# Mutating a nanobody against a BetI-type repressor domain

The target was a BetI-type transcriptional repressor C-terminal domain-containing protein.

Target sequence: MLPLRPDARATSRMNAAYVLEAMHDPTLQRQVGIGLREGRAMVGRLIRQALEDGHMPADRDPDIETDLILALTGFATLIELDVVEPQAALAAIDQHLDRLFRPAA

Starting nanobody (VHH): QVQLVESGGGLVQPGGSLRLSCAASRSIFDFIVTGWYRQAPGKERESVASHLEGRPIAYADSVKGRFTISRDNAKNTVYLQMNSLKPEDTAVYYCTTFNLLGFQFSWGQGTQVTVSS

Predicted structure:
């Protein structure tokens, strides 16, 4: 498990401010949406491949699992507001991903 | 902002190999989905490979068994090893990233791969 690097904290704060600003600027809101849709597509391909390869229980819904991973981006706001320490957010993400994906047999 | 620079493209004969590199301008590999896309002339962009650190890898069916994505976190670099190249692999290859902590989707400038006799 890699520790949180110093620039990751600054990056999280900048990204949380960017999303909050986008809620009030229609042009920025559209740009953020495009990036998130591309990210969702990347994550979705990984999830579907993991299901095909037997790296997840076969009864998992790939759209739900994809969106649960996207929800992890919400840690940026929690870090910015000092609700969650950056290293605690990293630990939570690591644990979730380890539970979700099984090693190949 | 993260800058991505691809390199390693070129002209190669069918059956040959190339290794593409994607260097990031800063550390981006904490909780980052990385990938490679390609676009051939007159065609839409397609995903080639995607990787979440320490987790499963996704490949397009057309490249499975021939291409391998990998990363070197110490160098902030993602690689695409391309073996058994075919003329159909001719395209501009783009490195991409999606930062789970930052909502940021980034693209590099691309590197040309040409597979031709």
């Amino acid at each position: 498990m890699l520790p949180l690097r110093p620039d990751a904290r600054a990056t999280s704060r900048m990204n949380a401010a960017y999303v909050l600003e986008a809620m009030h600027d229609p042009t920025l809101q559209r740009q953020v949406g495009i990036g998130l849709r591309e990210g969702r597509a990347m994550v979705g391909r990984l999830i579907r491949q993991a299901l095909e390869d037997g790296h997840m229980p076969a009864d998992r819904d790939p759209d739900i699992e994809t969106d649960l991973i996207l929800a992890l981006t919400g840690f940026a706001t929690l870090i910015e507001l000092d609700v969650v320490e950056p290293q605690a957010a990293l630990a939570a993400i690591d644990q979730h991903l380890d539970r979700l994906f099984r090693p190949a047999a | 902002q993260v800058q991505l620079v691809e390199s390693g493209g070129g002209l190669v004969q069918p059956g040959g190999s190339l290794r593409l590199s994607c260097a990031a301008s800063r550390s981006i590999f904490d909780f980052i989905v990385t990938g490679w896309y390609r676009q051939a002339p007159g065609k839409e962009r397609e995903s080639v490979a995607s990787h979440l650190e320490g987790r499963p890898i996704a490949y397009a069916d057309s490249v499975k068994g021939r291409f391998t994505i990998s990363r070197d976190n110490a160098k902030n670099t993602v690689y695409l090893q391309m073996n058994s190249l075919k003329p159909e692999d001719t395209a501009v290859y783009y490195c991409t990233t999606f930062n789970l902590l930052g909502f940021q989707f980034s693209w590099g400038q691309g590197t040309q791969v040409t597979v031709s006799s």

Residues are numbered sequentially along each chain, not by an antibody scheme. All structures and effects on binding were computed rather than measured.

The site was mostly helical, with hydrophobic target residues such as Leu36, Met42, Leu46 and Leu97 alongside charged Glu38, Arg45, Asp94 and Asp98. The nanobody engaged it with all three CDR loops and part of its framework. Each design was built on the running best and compared with it.

## Tyr59→Phe, Leu101→Asn and Gly102→Gln

These mutations were expected to reduce affinity. CDR2 position 59 remained peripheral. In CDR3, Asn101 lost leucine's light contacts with target Phe75, Leu90 and Ile93, while Gln102 lacked glycine's backbone hydrogen bond to target Asn15. The pose shifted, and no single mutation could be blamed.

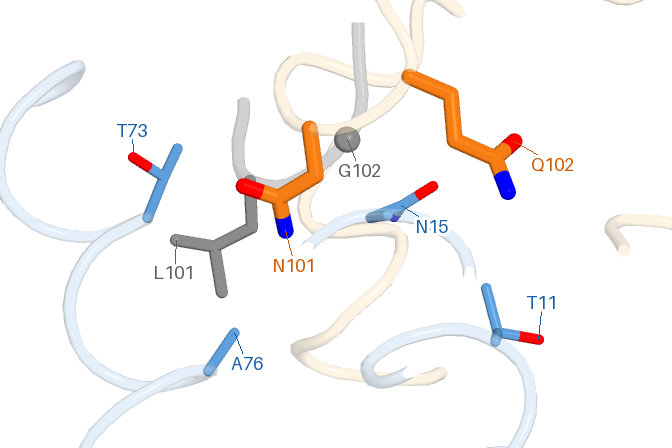
Leu101→Asn and Gly102→Gln near target Asn15 and Thr73, with old side chains gray, new ones orange and target residues blue. Here and below, any dashes link polar atoms that lie close in one sampled model; the text counts only contacts that most of the models share.

## Ser27→Gln, Asn99→Ser and Gly102→His

This combination left predicted affinity essentially unchanged. None of the new residues held a steady contact, and the backbone bond to target Asn15 disappeared. New packing between binder Leu101 and target Leu90 may have compensated.

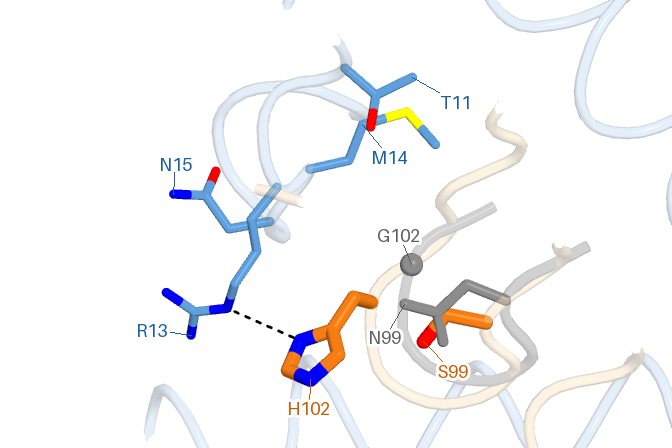
Gly102→His and Asn99→Ser near target Thr11 and Asn15.

## Arg26→Lys, Asp30→Tyr and Ser50→Asn

This design was a poorer predicted binder. Previously, Arg26 had formed a salt bridge with target Asp7, Asp30 had grazed target Arg5, and Ser50 had rested against target Leu46. The mutant could not be placed reliably, leaving the cause unclear.

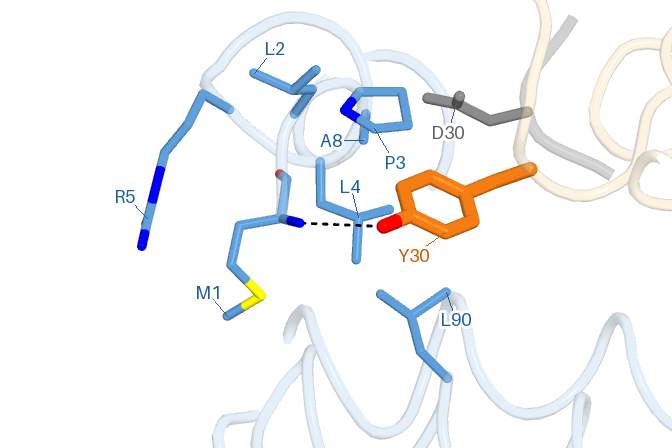
Asp30→Tyr near target Arg5, Ala8 and Leu90.

## Gly102→Ala

Alanine at this CDR3 position was expected to enhance affinity, and the design became the running best. It lightly touched target Thr73 and Ala76, although the backbone bond to target Asn15 was absent in this model. Such faint contacts explain little; the methyl group may have steadied the loop without the bulk of glutamine or histidine.

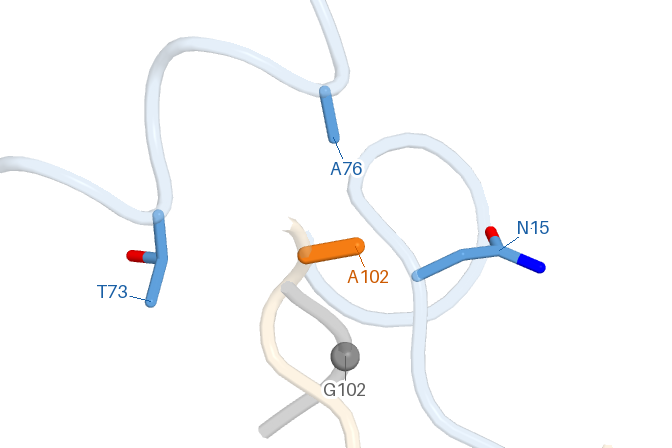
Gly102→Ala near target Asn15, Thr73 and Ala76.

## Pro56→Ala

This CDR2 mutant was predicted to bind more tightly and was carried forward. Proline had lain against target Ala50 and His55, whereas alanine met target Leu46 and Phe101. Removing the ring perhaps let the loop settle onto these hydrophobic residues. Binder Phe29 also gained contact with target Arg5.

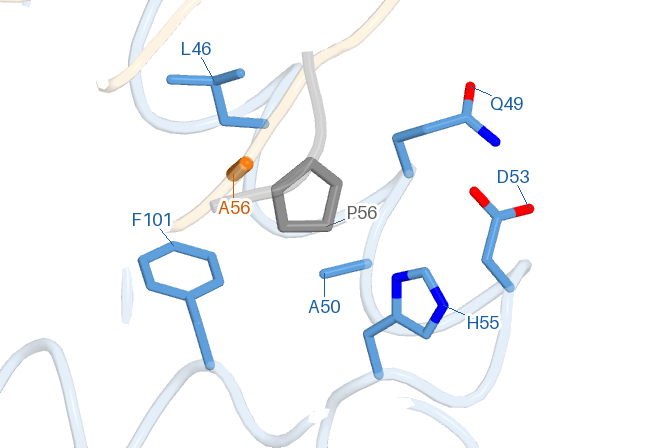
Pro56→Ala near target Leu46, Ala50, His55 and Phe101.

## Arg55→Tyr

Tyrosine here in CDR2 made no clear difference to predicted affinity and was not retained. Arginine had formed salt bridges with target Asp94 and Asp98. Tyrosine hydrogen-bonded to Asp98, preserved packing against target Leu97 and Phe101, and reached target Leu2, apparently offsetting the lost charge.

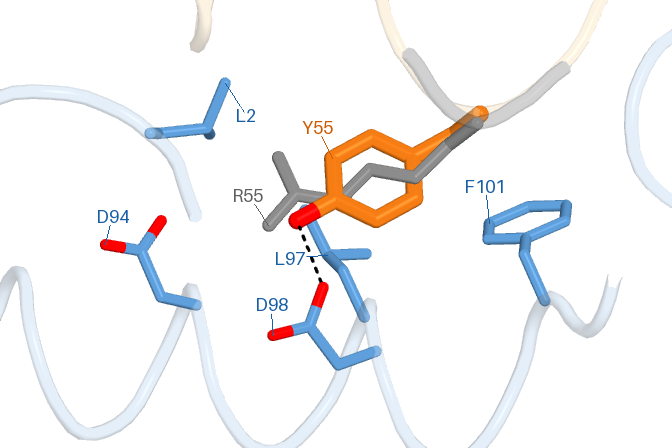
Arg55→Tyr near target Asp94, Leu97, Asp98 and Phe101.

## Phe29→Val, Tyr59→Leu and Phe105→Gly

This variant was expected to be a weaker binder. CDR3 Phe105 had covered target Gly35, Glu38 and Met42, and glycine kept none of those contacts. Val29 lost target Arg5, while position 59 stayed marginal. Lost aromatic packing was a plausible cause, though the mutations were not separated.

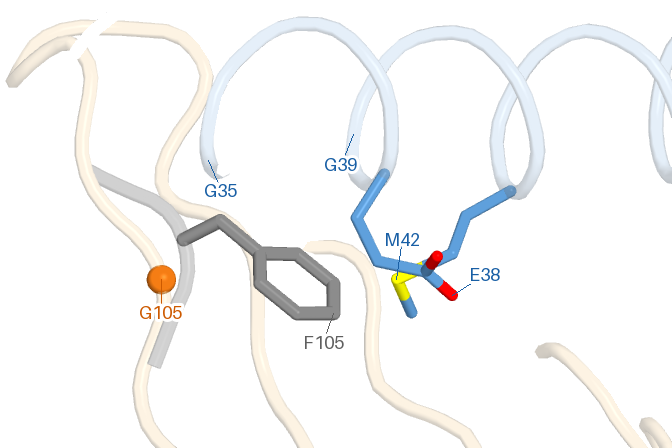
Phe105→Gly near target Gly35, Glu38 and Met42.

## Ile57→Thr, Asn99→Asp and Phe103→Gly

Together these gave a better predicted binder, the new running best. Positions 57 and 99 only skimmed the target before and after. Gly103 surrendered most of phenylalanine's contact with target Val19, Leu36 and Thr73, but binder Leu100 gained packing against target Leu97. Removing the ring may have let CDR3 seat better, although that mutation was not tested alone.

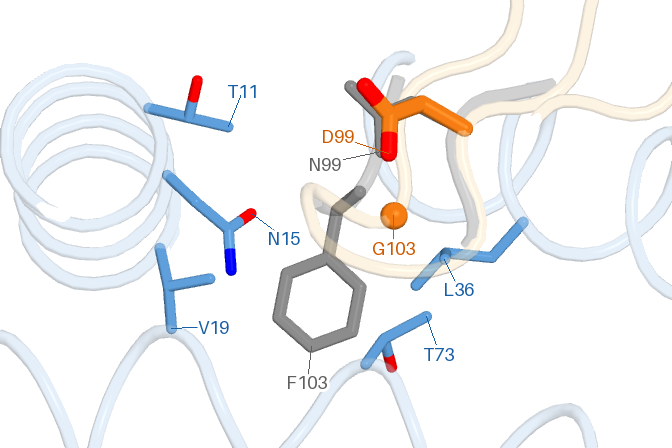
Phe103→Gly and Asn99→Asp near target Thr11, Val19, Leu36 and Thr73.

## Arg26→His

With histidine here, predicted binding was comparable, and arginine stayed. This CDR1 position exchanged a glancing contact with target Thr11 for one with target Arg5, suggesting that it contributed little by this stage.

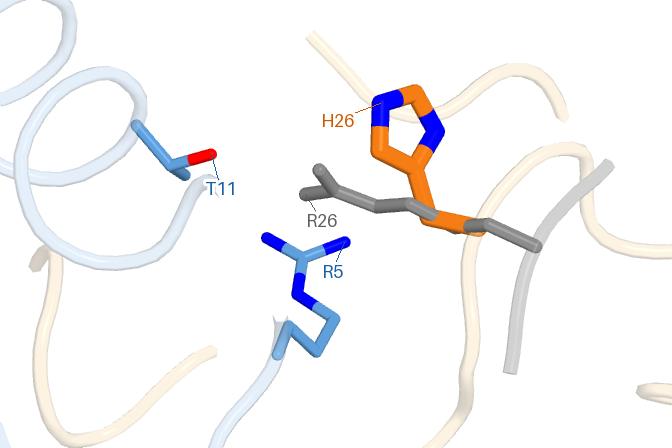
Arg26→His near target Arg5 and Thr11.

## Gly35→Arg

This CDR1 mutation was expected to reduce affinity sharply. Binder Gly35 had sat near target Met42, whereas arginine formed a salt bridge with target Asp94 in a different pose. The long side chain probably could not fit the original arrangement.

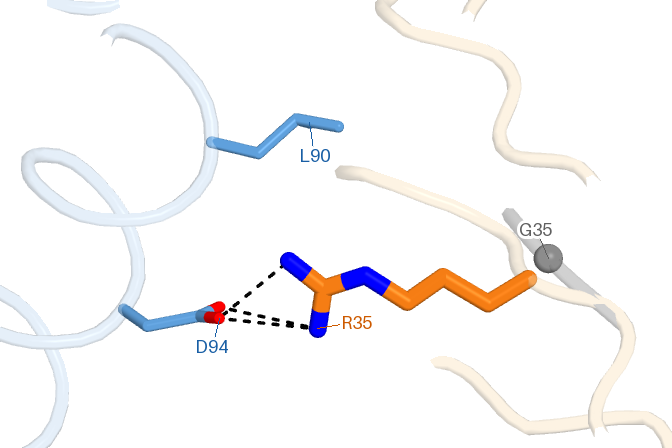
Gly35→Arg near target Leu90 and Asp94, with the old binder laid onto the new pose.

## Gly103→Asp

The aspartate mutant was predicted to bind far more weakly. Asp103 pressed against target Leu36 and Thr73, while binder Leu100 lost its backbone hydrogen bond with target Thr73 and its packing against target Leu97. Placing a carboxylate beside leucine likely cost hydration and disturbed CDR3.

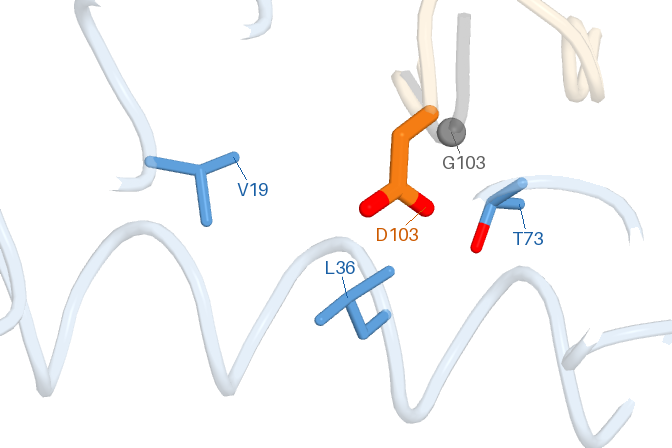
Gly103→Asp near target Val19, Leu36 and Thr73.

## Asp99→Asn

This reversion was neutral for predicted affinity, so Asp99 remained. Both residues merely brushed target Thr73. The earlier gain therefore probably came from position 57, position 103 or both.

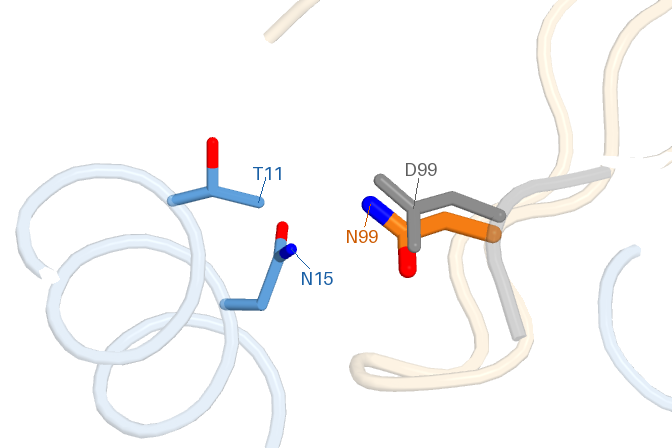
Asp99→Asn near target Thr11 and Asn15.

## Gly103→Lys

Lysine made a much poorer predicted binder. Like aspartate, it leaned on target Leu36 and Thr73, and binder Leu100 lost target Leu97. With both charges disfavored, the sign of the charge seemed not to be the problem.

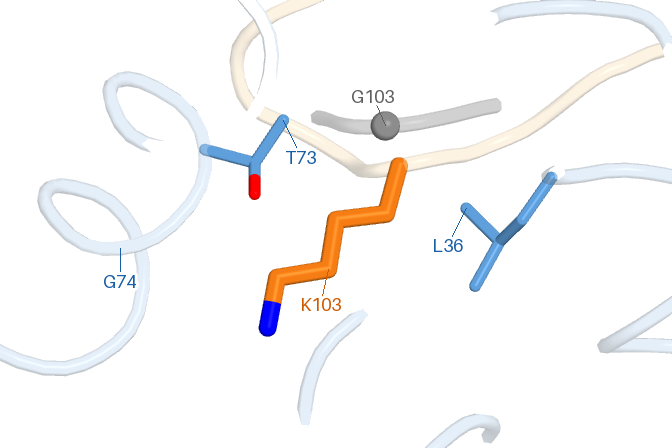
Gly103→Lys near target Leu36, Thr73 and Gly74.

## Val33→Phe, Ser50→Ala and Leu100→Met

This design was predicted to bind more weakly. Phe33 added target Val43 and Ile69 to valine's contacts, and Ala50 still met target Leu46. Met100 reached target Leu72 and Ile93 but lost Leu97 and the backbone bond with Thr73. The pose shifted, suggesting that the new shapes fitted less well despite their hydrophobicity.

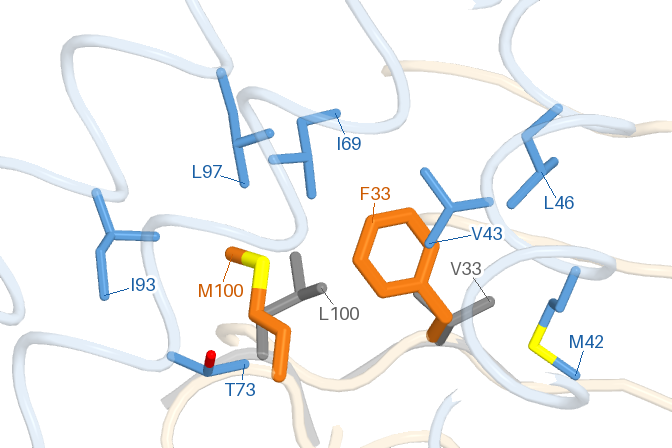
Leu100→Met and Val33→Phe near target Met42, Ile69, Thr73 and Leu97.

## Gly103→Asn

The asparagine variant was expected to be a far weaker binder. Asn103 lay against target Thr73, and binder Leu100 lost its hold on target Thr73 and Leu97. Even an uncharged polar group thus appeared to disrupt this spot.

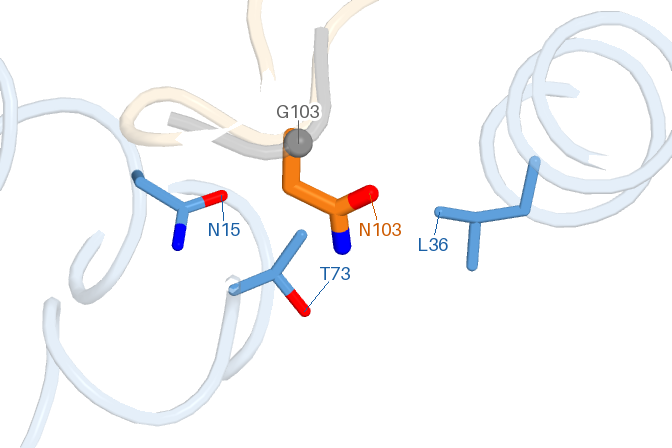
Gly103→Asn near target Asn15, Leu36 and Thr73.

## Phe29→Asp

This CDR1 mutation left predicted affinity about level and was not kept. Phenylalanine's packing against target Arg5 vanished, and aspartate formed no steady salt bridge in its place. Added contacts from binder Phe31 to target Ile93 and Asp94 may have balanced the loss.

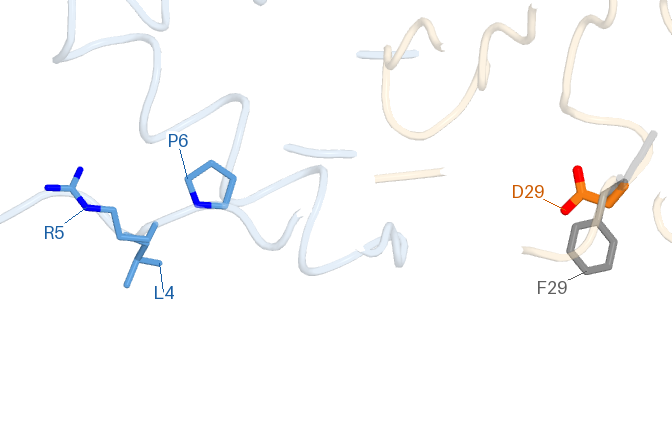
Phe29→Asp near target Leu4, Arg5 and Pro6.

## Phe98→Lys

Lysine at this CDR3 position was expected to reduce affinity greatly. Phe98 had nestled among target Leu36, Gly39, Val43 and Leu70. Lysine only grazed target Gly39 and Met42, and the pose shifted. This nonpolar patch presumably suited a ring and offered no partner for a charge.

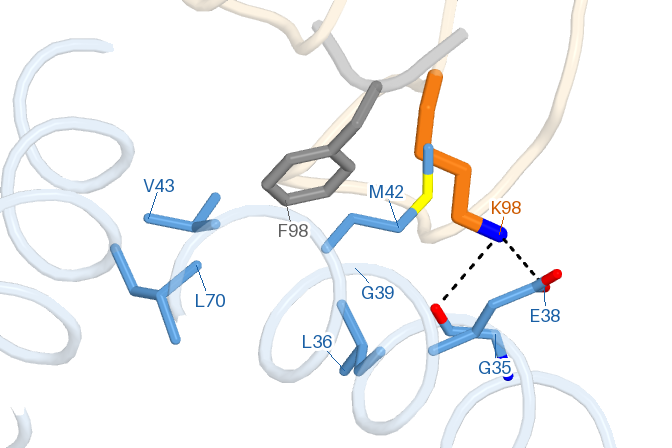
Phe98→Lys near target Leu36, Gly39, Val43 and Leu70.

## Phe29→Ser, Phe31→Tyr and Gln104→Leu

This combination was predicted to bind about as tightly as the running best, which stayed in place. Tyr31 hydrogen-bonded to target Asp94, and Leu104 met target Tyr18. Possibly cancelling those gains, binder positions 29, 52 and 100 lost packing against target Arg5, Phe101 and Leu97, respectively.

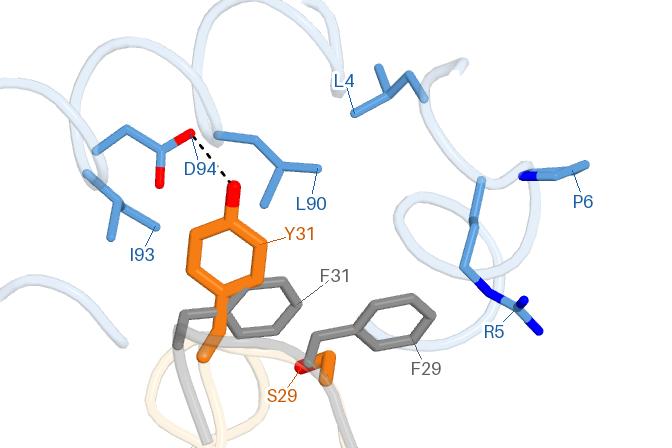
Phe31→Tyr and Phe29→Ser near target Arg5, Leu90, Ile93 and Asp94.

## The final design

The best design carried Pro56→Ala, Ile57→Thr, Asn99→Asp, Gly102→Ala and Phe103→Gly, and was predicted to bind far more tightly than the starting nanobody. Its interface was modelled with confidence and included a backbone hydrogen bond from binder Ala102 to target Asn15.

Final sequence: QVQLVESGGGLVQPGGSLRLSCAASRSIFDFIVTGWYRQAPGKERESVASHLEGRATAYADSVKGRFTISRDNAKNTVYLQMNSLKPEDTAVYYCTTFDLLAGQFSWGQGTQVTVSS

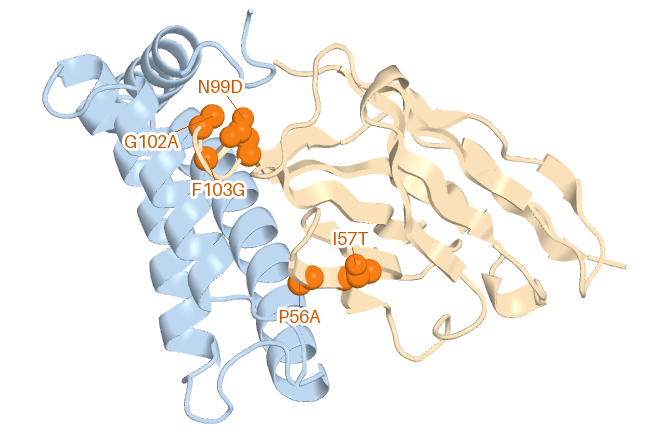
The final complex, with the target pale blue, the binder pale orange and the mutated side chains as orange spheres.

## What this target wants from a binder

The predictions favored a hydrophobic CDR3: Phe98 against target Leu36, Val43 and Leu70; Leu100 against target Ile69 and Leu97, with its backbone bonded to Thr73; and probably Phe105 over target Met42. They favored small residues elsewhere, namely alanine at binder positions 56 and 102 and glycine at 103. Binder position 55 accepted arginine or tyrosine, each combining packing with a polar bond to target Asp98, while binder positions 26, 29 and 99 tolerated change.

The predictions argued against charged or polar side chains at binder position 103, lysine at 98 and arginine at 35. Added contacts did not pay when they came with a displaced pose or a loosened Leu100.